Mutating a minibinder against tRNA(Met) cytidine acetate ligase

This site on tRNA(Met) cytidine acetate ligase from Bacilli poses a mixed chemical problem. Arginines and lysines lie beside aromatic rings, prolines and exposed backbone, so a binder must accommodate charge, nonpolar surface and hydrogen bonding together. All structures and effects on binding described here are computed rather than measured, each outcome reflecting how a structure prediction model rates the interface.

Target sequence: MLQAVGIVSEYNPFHNGHLYMLKQAKQATGADVTVAIMSGNWLQRGEPAAYDKWQRTKAALQGGVDLVIELPEFSAVQPSHLFSKGAVDLAAKVKCQWLAFGAEHPQMDYQVLTDHQPENPADFKKFDRPYASVFQDFLFNETGIRLNQPNDILGFGYAKANAEAGNPLALVPIQRMGSQHDATRISHASRIASATAIRQAVIEHDLAAADRVVPTGTTTMLKNDQMLTWQDFWPFLRFELVENPIEKLHQIYQMTEGIEYRLKRAAIKAESFTEFLHLVKTKRYTYTRIQRLCTYVLLHAASHDMLQTATYVRLLGFNTMGQRYLNQIKGHLDVPLITKVTDDVVADTIQMDFRGGMLTQMINGLSQDYYRHPIIVE

Starting binder sequence: SDKEEADFLLWDFMEDNVDKMEELETEEFESDEARERVKKYYEKEYDKKLKKVIELINNGKYEEAIKLLR

Here is the predicted structure of the unmutated complex.
């Protein structure tokens, strides 16, 4: 029986840090198969993926990932704890034995949540204390610091979601390499850089710098495919904000405290997404929260659209090992495996993914759902 | 429930702090010393609020924790 390790990622783009993670995950677990649970066309921080999900799937498979499934947009474009919940749910659905993730403090005992589970199962696996307070006390006792690292927050979100699901996954934290010095620039001396630094290098037309820090498949993508940015979507966002009445904007997921008035006023004045974002920015809202709101506006996302649990697994691609694993698990999936999109699938199942894909298609001209088949590498 | 909402909002608060620190790294300041002074201020405010919220939660005062986090 083939055993799989799940890895949650956006691959925006796939780079040497992801390749390192892939290798370390296999070494730490002895897994036969790597399964990427990958965000689709819209990302956790409320941004369009710089390359569409199919382009990123191809690069990931060429980098050595064995199987790629799509994290639904209603999980992908969320705060970290909801993102983590969706990712853990999918990893369990596809029968992963482990979930590997980058951590700033990989020595932390992520099993702390299992020690604090209620003894009474009728309590529906609720914790005796709010999980965040347990986590903060544990982090302080183990490290002497309070939580201030993004991957540690995400890792503990995985631990919470895993415990709530009855611990279907073994959690495998892996040490992050070089990330704190990867702001927006690629170091001449390093073969690892952040996705943000790589995207900036592409914007500046410095493919030579990007090539030093990514595998060949990613270099090919950076060279041949159109990079997407929020500016490409700005005319659509502006149209939606200007033309929809406040009452309709208020119905958008997470549209609270009257921010819709500020969004509309800024959209009338701004001539670019960057200018718009600066006009909207307040001390109460981070850029990330504003960007997620903008994404929800484009998706026409109400709370019921975004507050879902996946009822499907969407296959994006695989290699030979991924295919063997998929054949092993197909008969044991509790939900449909979607390999081909039909009108019924769009109508009944993948509505949010489809909405996100249509936006991408309006910019790059490439269908994201209809007429797409899993990418097969090898 | 208030317990679940407090937990949810506390997770959001922790993520917002990470995002805020990142914003301060990219924001224009007169000097690196000025940036560090502002970062220290926000770190202290975060620590104070986090401590208060955790105390409220540990004492079962979820409505008060929720109000503080909003």
């Amino acid at each position: 029986m083939l055993q799989a390790v799940g890895i949650v990622s956006e691959y925006n783009p796939f780079h040497n840090g992801h390749l390192y993670m892939l290798k370390q995950a296999k070494q730490a677990t002895g897994a036969d198969v790597t399964v990427a649970i990958m965000s689709g066309n819209w990302l956790q921080r409320g941004e369009p993926a710089a390359y569409d999900k199919w382009q990123r799937t191809k690069a990931a498979l060429q980098g050595g990932v064995d199987l790629v499934i799509e994290l639904p947009e209603f999980s992908a474009v969320q705060p970290s704890h909801l993102f983590s919940k969706g990712a853990v749910d999918l990893a369990a659905k596809v029968k992963c034995q482990w979930l590997a993730f980058g951590a700033e403090h990989p020595q932390m005992d992520y099993q702390v949540l299992t020690d604090h589970q209620p003894e009474n199962p009728a309590d529906f696996k609720k914790f005796d204390r709010p999980y965040a307070s347990v986590f903060q006390d544990f982090l302080f006792n183990e490290t002497g610091i309070r939580l201030n690292q993004p991957n540690d927050i995400l890792g503990f979100g995985y631990a919470k979601a895993n415990a709530e699901a009855g611990n279907p996954l073994a959690l495998v934290p892996i040490q992050r390499m070089g990330s704190q010095h990867d702001a927006t620039r690629i170091s001449h001396a390093s073969r690892i850089a952040s996705a943000t630094a790589i995207r900036q290098a592409v914007i500046e037309h410095d493919l030579a710098a990007a090539d030093r820090v990514v595998p060949t498949g990613t270099t090919t993508m950076l060279k041949n495919d159109q990079m997407l940015t929020w500016q490409d979507f700005w005319p659509f966002l502006r149209f939606e904000l200007v033309e929809n009445p406040i009452e309709k904007l208020h119905q958008i997921y997470q549209m609270t405290e009257g921010i819709e008035y500020r969004l509309k006023r800024a959209a009338i004045k701004a001539e670019s997404f960057t200018e718009f974002l600066h006009l909207v920015k307040t001390k109460r809202y981070t850029y990330t929260r504003i960007q997620r709101l903008c994404t929800y506006v484009l998706l026409h996302a109400a709370s019921h659209d975004m507050l879902q649990t996946a009822t499907y697994v969407r296959l994006l691609g695989f290699n030979t090992m991924g295919q063997r694993y998929l054949n092993q698990i197909k008969g044991h999936l509790d939900v449909p495996l979607i390999t081909k999109v039909t009108d019924d699938v769009v109508a009944d199942t993948i509505q949010m993914d489809f909405r996100g894909g249509m936006l991408t298609q309006m910019i790059n001209g490439l269908s994201q759902d209809y007429y797409r088949h899993p990418i097969i590498v090898e | 429930s208030d317990k679940e909402e407090a937990d949810f909002l506390l997770w959001d608060f922790m993520e917002d702090n990470v995002d805020k620190m990142e914003e301060l790294e990219t924001e224009e300041f007169e000097s690196d010393e000025a940036r560090e002074r502002v970062k220290k201020y926000y770190e202290k405010e975060y620590d104070k609020k986090l401590k208060k919220v955790i105390e409220l939660i540990n004492n079962g005062k979820y409505e008060e924790a929720i109000k503080l986090l909003r």

The 70-residue binder lays its first helix along the site, with further contacts from its second and third helices. Each mutant is made from the running best and compared with it, beginning with the starting design.

1. F8Y adds a hydroxyl to binder Phe8, a first-helix residue resting against target His81 and Leu82. The calculation finds little difference, and Phe8 stays. Tyrosine keeps the His81 contact and exchanges Leu82 for a hydrogen bond to target Gln254, so gain and loss may cancel.

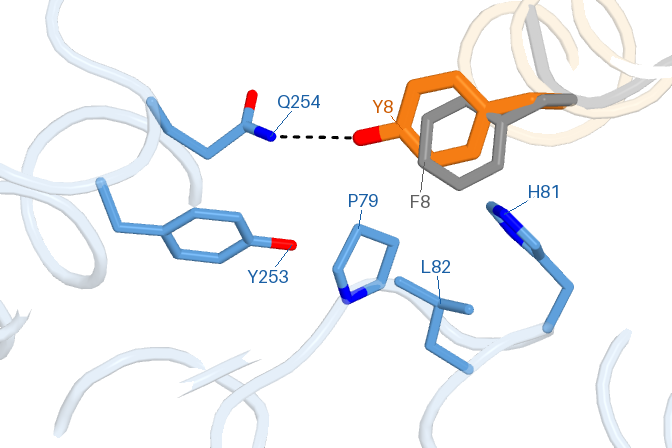
F8Y near target His81, Leu82 and Gln254, with the old side chain gray, the new one orange and target residues blue. Throughout, dashed lines are the polar contacts of just the one model drawn; the text goes by what most predictions agree on, which may be fewer bonds.

2. E15Y puts an aromatic ring midway along the first helix, where binder Glu15 hydrogen-bonds to target Gln44 and the Ser80 backbone while lying against Pro79 and Ser80. The mutant is strongly disfavored by the calculation and is dropped. It cannot be placed reliably on the target, perhaps because the ring cannot reproduce glutamate's hydrogen bonds.

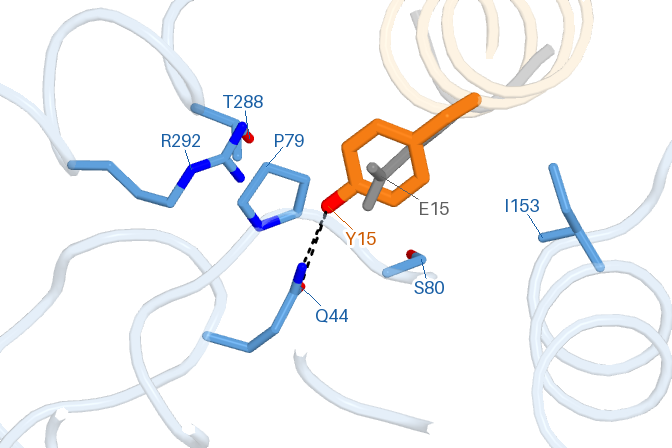
E15Y with target Gln44, Pro79 and Ser80.

3. W11I shrinks binder Trp11, which reaches from the first helix to target His81, Ala132, Ile153, Phe156 and Lys160. Predicted binding is about the same, so Trp11 remains. Isoleucine retains these partners except Ile153. Elsewhere, binder Asn58 gains a hydrogen bond to target Ser133, possibly compensating as binder Lys3 and Phe8 lose target Phe127 and Leu82, respectively.

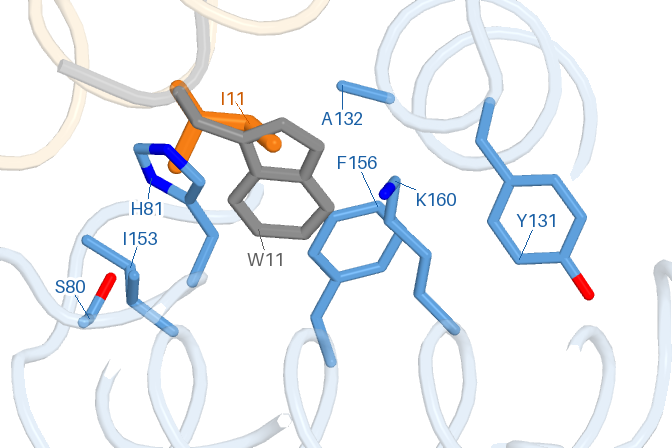
W11I among target His81, Ala132, Ile153, Phe156 and Lys160.

4. E15K reverses the charge of binder Glu15, the hydrogen-bond partner of target Gln44 and Ser80. This is expected to be a far weaker binder and is discarded. No dependable bound arrangement emerges. Lysine's charged amine cannot accept hydrogen bonds, and nearby target Arg292 may repel it.

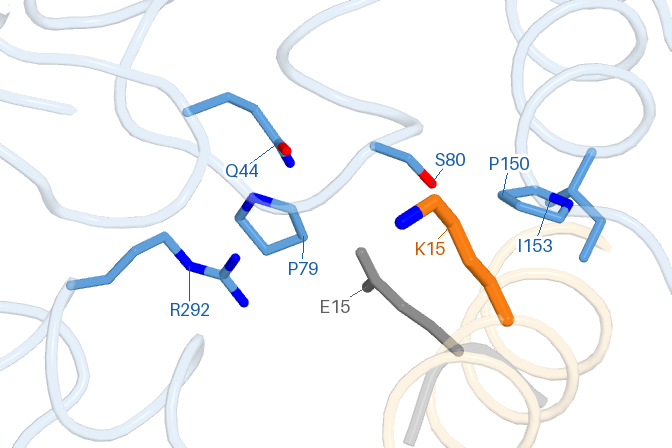
E15K beside target Gln44, Ser80 and Arg292.

5. D7A removes the carboxylate of binder Asp7, early in the first helix, which touches target Pro130, hydrogen-bonds to the Tyr131 and Ala132 backbone and forms a salt bridge with Lys160. The mutation is predicted to impair binding and is not kept. Alanine holds only Pro130, and binder Leu50 loses target Arg146. The missing polar interactions are the likely cost.

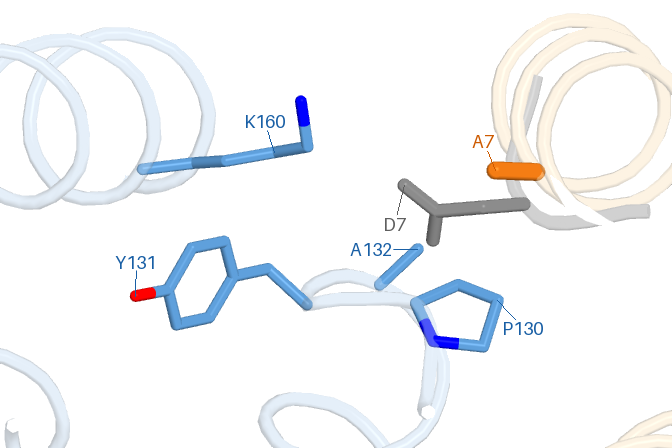
D7A with target Pro130, Tyr131, Ala132 and Lys160.

6. I54Y enlarges binder Ile54, which meets target Gln136 from the second helix. The calculation disfavors it, and Ile54 stays. Tyrosine also reaches target Ser133, but binder Asp7 loses its hydrogen bond to target Ala132, while binder Met14 and Leu50 part from target Gln136 and Arg146, respectively. The ring may nudge the helices out of position.

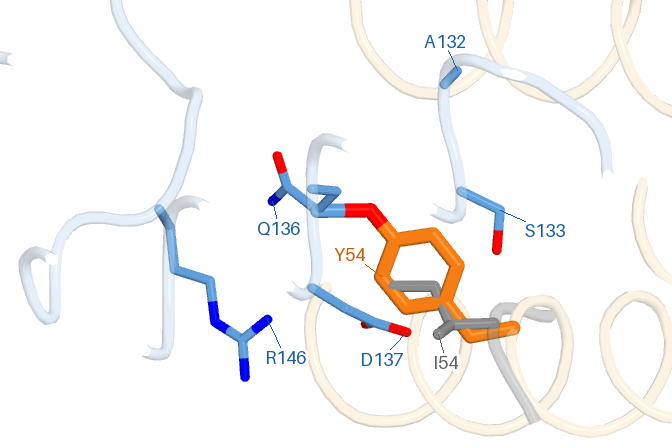
I54Y near target Ala132, Ser133, Gln136 and Arg146.

7. E15L replaces binder Glu15, set against target Gln44, Pro79 and Ser80, with a nonpolar residue of similar size. It is predicted to impair binding severely and is rejected. The model finds no convincing placement for this mutant. Since neither great bulk nor positive charge is involved, loss of the carboxylate is probably the problem shared with tyrosine and lysine.

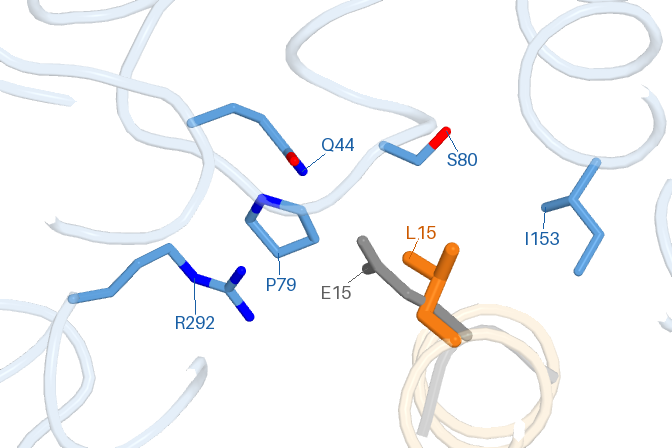
E15L beside target Gln44, Pro79 and Ser80.

8. K3M neutralizes binder Lys3, at the start of the first helix, which hydrogen-bonds to the backbone of target Phe127 and lies along Arg129 and Pro130. The mutation is predicted to improve binding, and the mutant becomes the running best. Methionine gives up the hydrogen bond but keeps the packing, and binder Trp11 gains contact with target Phe135. An uncharged chain plausibly sits more comfortably beside positive Arg129.

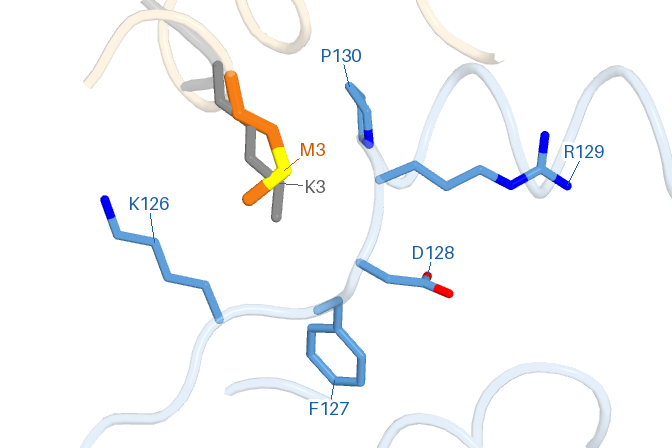
K3M with target Phe127, Arg129 and Pro130.

9. E4A trims neighboring binder Glu4, which forms a salt bridge with target Lys126 in the running best. A weaker binder is expected, so Glu4 is retained. Alanine makes no lasting contact with the target, suggesting that the charge pair helps secure this end of the helix.

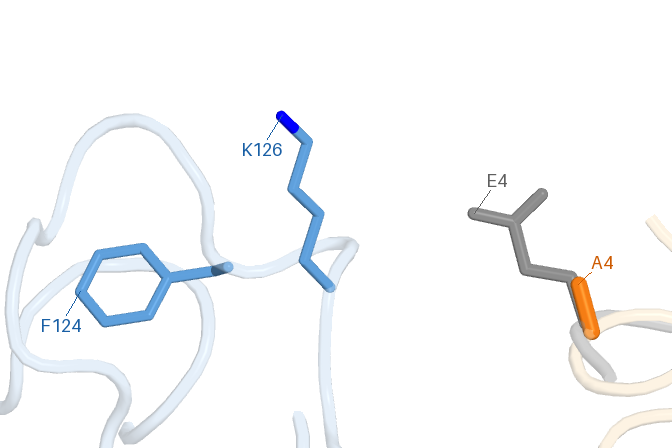
E4A near target Phe124 and Lys126.

10. W11F substitutes a smaller ring for binder Trp11, now touching target His81, Ala132, Phe135, Ile153, Phe156, Gly157 and Lys160. The mutant is disfavored by the calculation and set aside. Phenylalanine misses Phe135 and Ile153, although binder Glu15 gains packing against target Ser80. Poorer filling may contribute, but isoleucine also missed Ile153 without penalty in the starting design, so size alone does not explain the result.

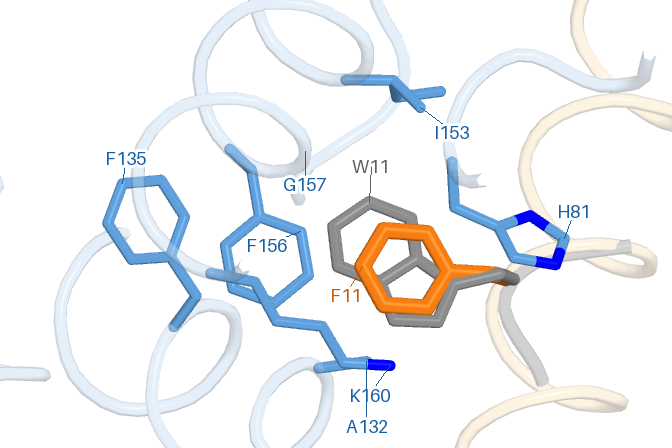
W11F among target His81, Phe135, Ile153 and Phe156.

11. D19Y replaces binder Asp19, a first-helix acid that pairs with target Arg45 and touches Thr286. Predicted binding is essentially unchanged, and Asp19 stays. Tyrosine lies against target Arg45, Thr286 and Thr288 and hydrogen-bonds to Arg292, while binder Glu15 gains packing against target Ser80. These gains may only offset the loss of the Arg45 salt bridge and of the links from binder Asp7 and Phe8 to target Lys160 and Leu82.

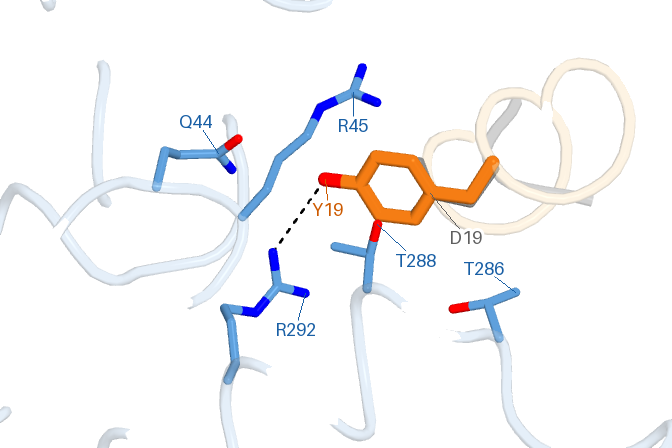
D19Y with target Arg45, Thr286, Thr288 and Arg292.

12. E15Y is tried again, now alongside Met3. Here binder Glu15 forms a salt bridge with target Arg292 besides contacting Gln44, Pro79 and the Ser80 backbone. The calculation again strongly disfavors the mutant, and Glu15 remains. The bound arrangement is uncertain, consistent with a continuing need for the carboxylate.

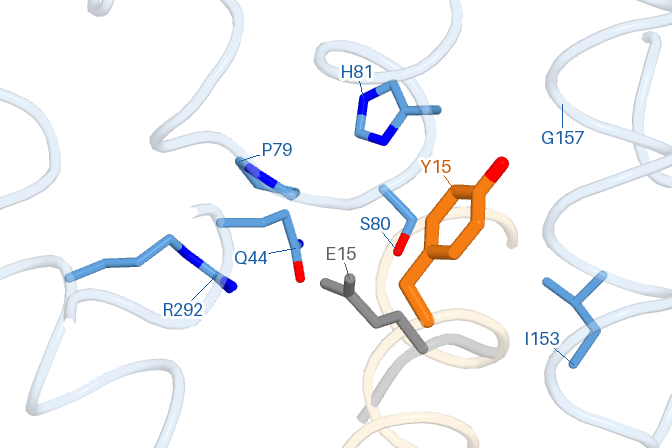
E15Y near target Gln44, Ser80 and Arg292.

13. F8H places a smaller, polar ring at binder Phe8, which leans on target His81 and Leu82. The mutant is favored by the calculation and becomes the running best, carrying K3M with it. Histidine trades that packing for a hydrogen bond to His81. Because tyrosine's bond to target Gln254 brought no net benefit, the particular partner and geometry probably matter more than polarity alone.

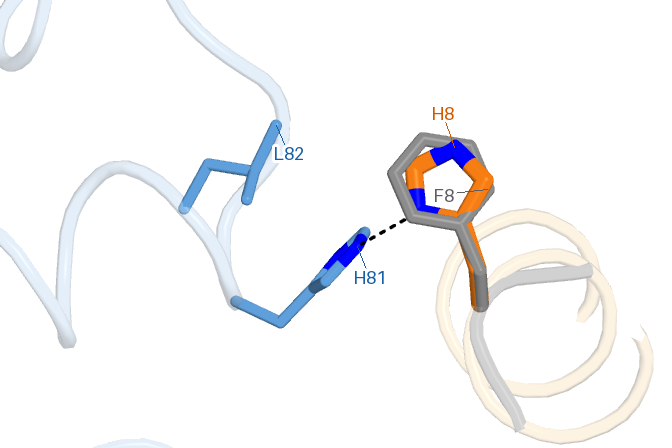
F8H beside target His81 and Leu82.

14. V18I adds a carbon to binder Val18, a first-helix residue touching target Pro150 in the running best. Binding is predicted to suffer, so Val18 is kept. Isoleucine also reaches target Asn148, Gln149 and Ile153, but binder Met14 loses its contact with target Leu147, and binder Tyr46 loses its hydrogen bond to that residue's backbone. The extra bulk may push this target loop away.

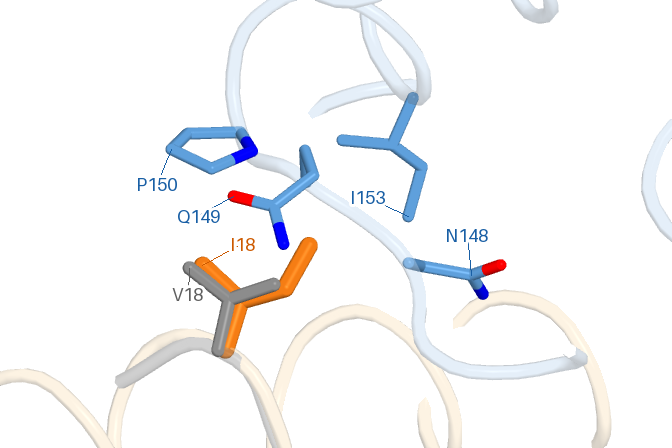
V18I with target Asn148, Gln149, Pro150 and Ile153.

15. E23Y replaces binder Glu23, late in the first helix, which pairs with target Lys281, rests against Thr286 and Tyr287, and hydrogen-bonds to the Tyr287 backbone. A much weaker binder is expected, and the mutation is dropped. Tyrosine keeps only the packing against Tyr287. Binder Asp19 gains hydrogen bonds to target Thr286 and Thr288, and binder Lys20 no longer sits near like-charged Lys281, but binder His8 and Glu15 lose target His81 and Pro79, respectively. Removing this acidic anchor seems to shift the whole helix.

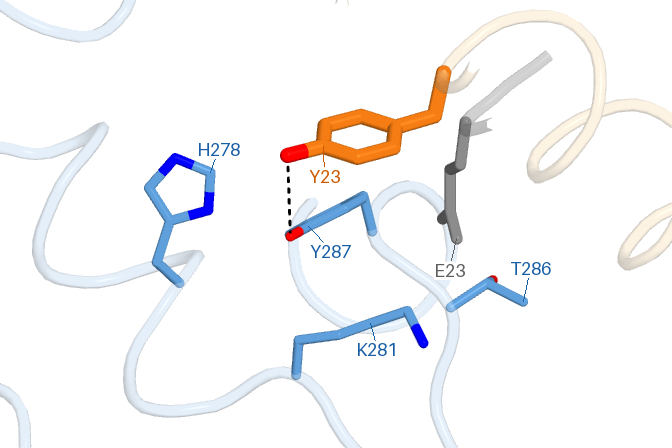
E23Y near target Lys281, Thr286 and Tyr287.

The overall best design carries K3M and F8H and is expected to be a much stronger binder than the starting design.

Final binder sequence: SDMEEADHLLWDFMEDNVDKMEELETEEFESDEARERVKKYYEKEYDKKLKKVIELINNGKYEEAIKLLR

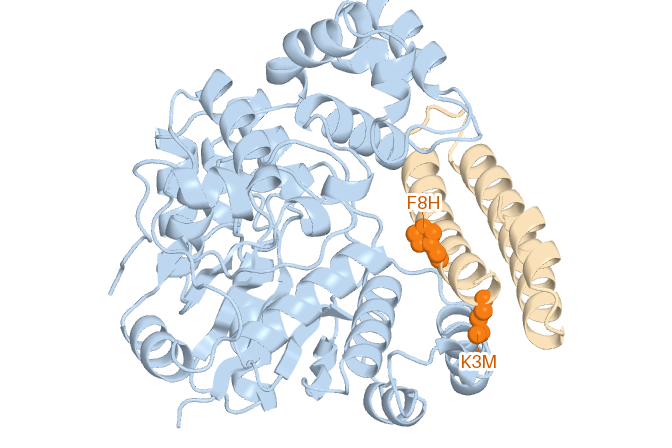
The final complex, with the target pale blue, the binder pale orange and the K3M and F8H side chains as orange spheres.

Against this target, the predictions favor a helix with carboxylates placed to meet both a positive side chain and exposed backbone. Binder Glu15, at target Gln44, Ser80 and Arg292, and binder Glu23, at target Lys281 and Tyr287, appear most important. Binder Asp7 plays a similar role, and binder Glu4 adds a useful salt bridge. The acid at binder position 19 is more negotiable, since tyrosine does about as well.

Among these acids, the calculation favors uncharged methionine at binder position 3 beside target Arg129, and histidine at position 8 hydrogen-bonded to target His81. Tryptophan at binder position 11 suits the largely nonpolar pocket better than phenylalanine, though isoleucine is tolerated in the starting design. The predictions argue against removing the anchoring acids and against added bulk at binder positions 18 and 54, where the larger side chains tried gain local contacts while others are lost elsewhere.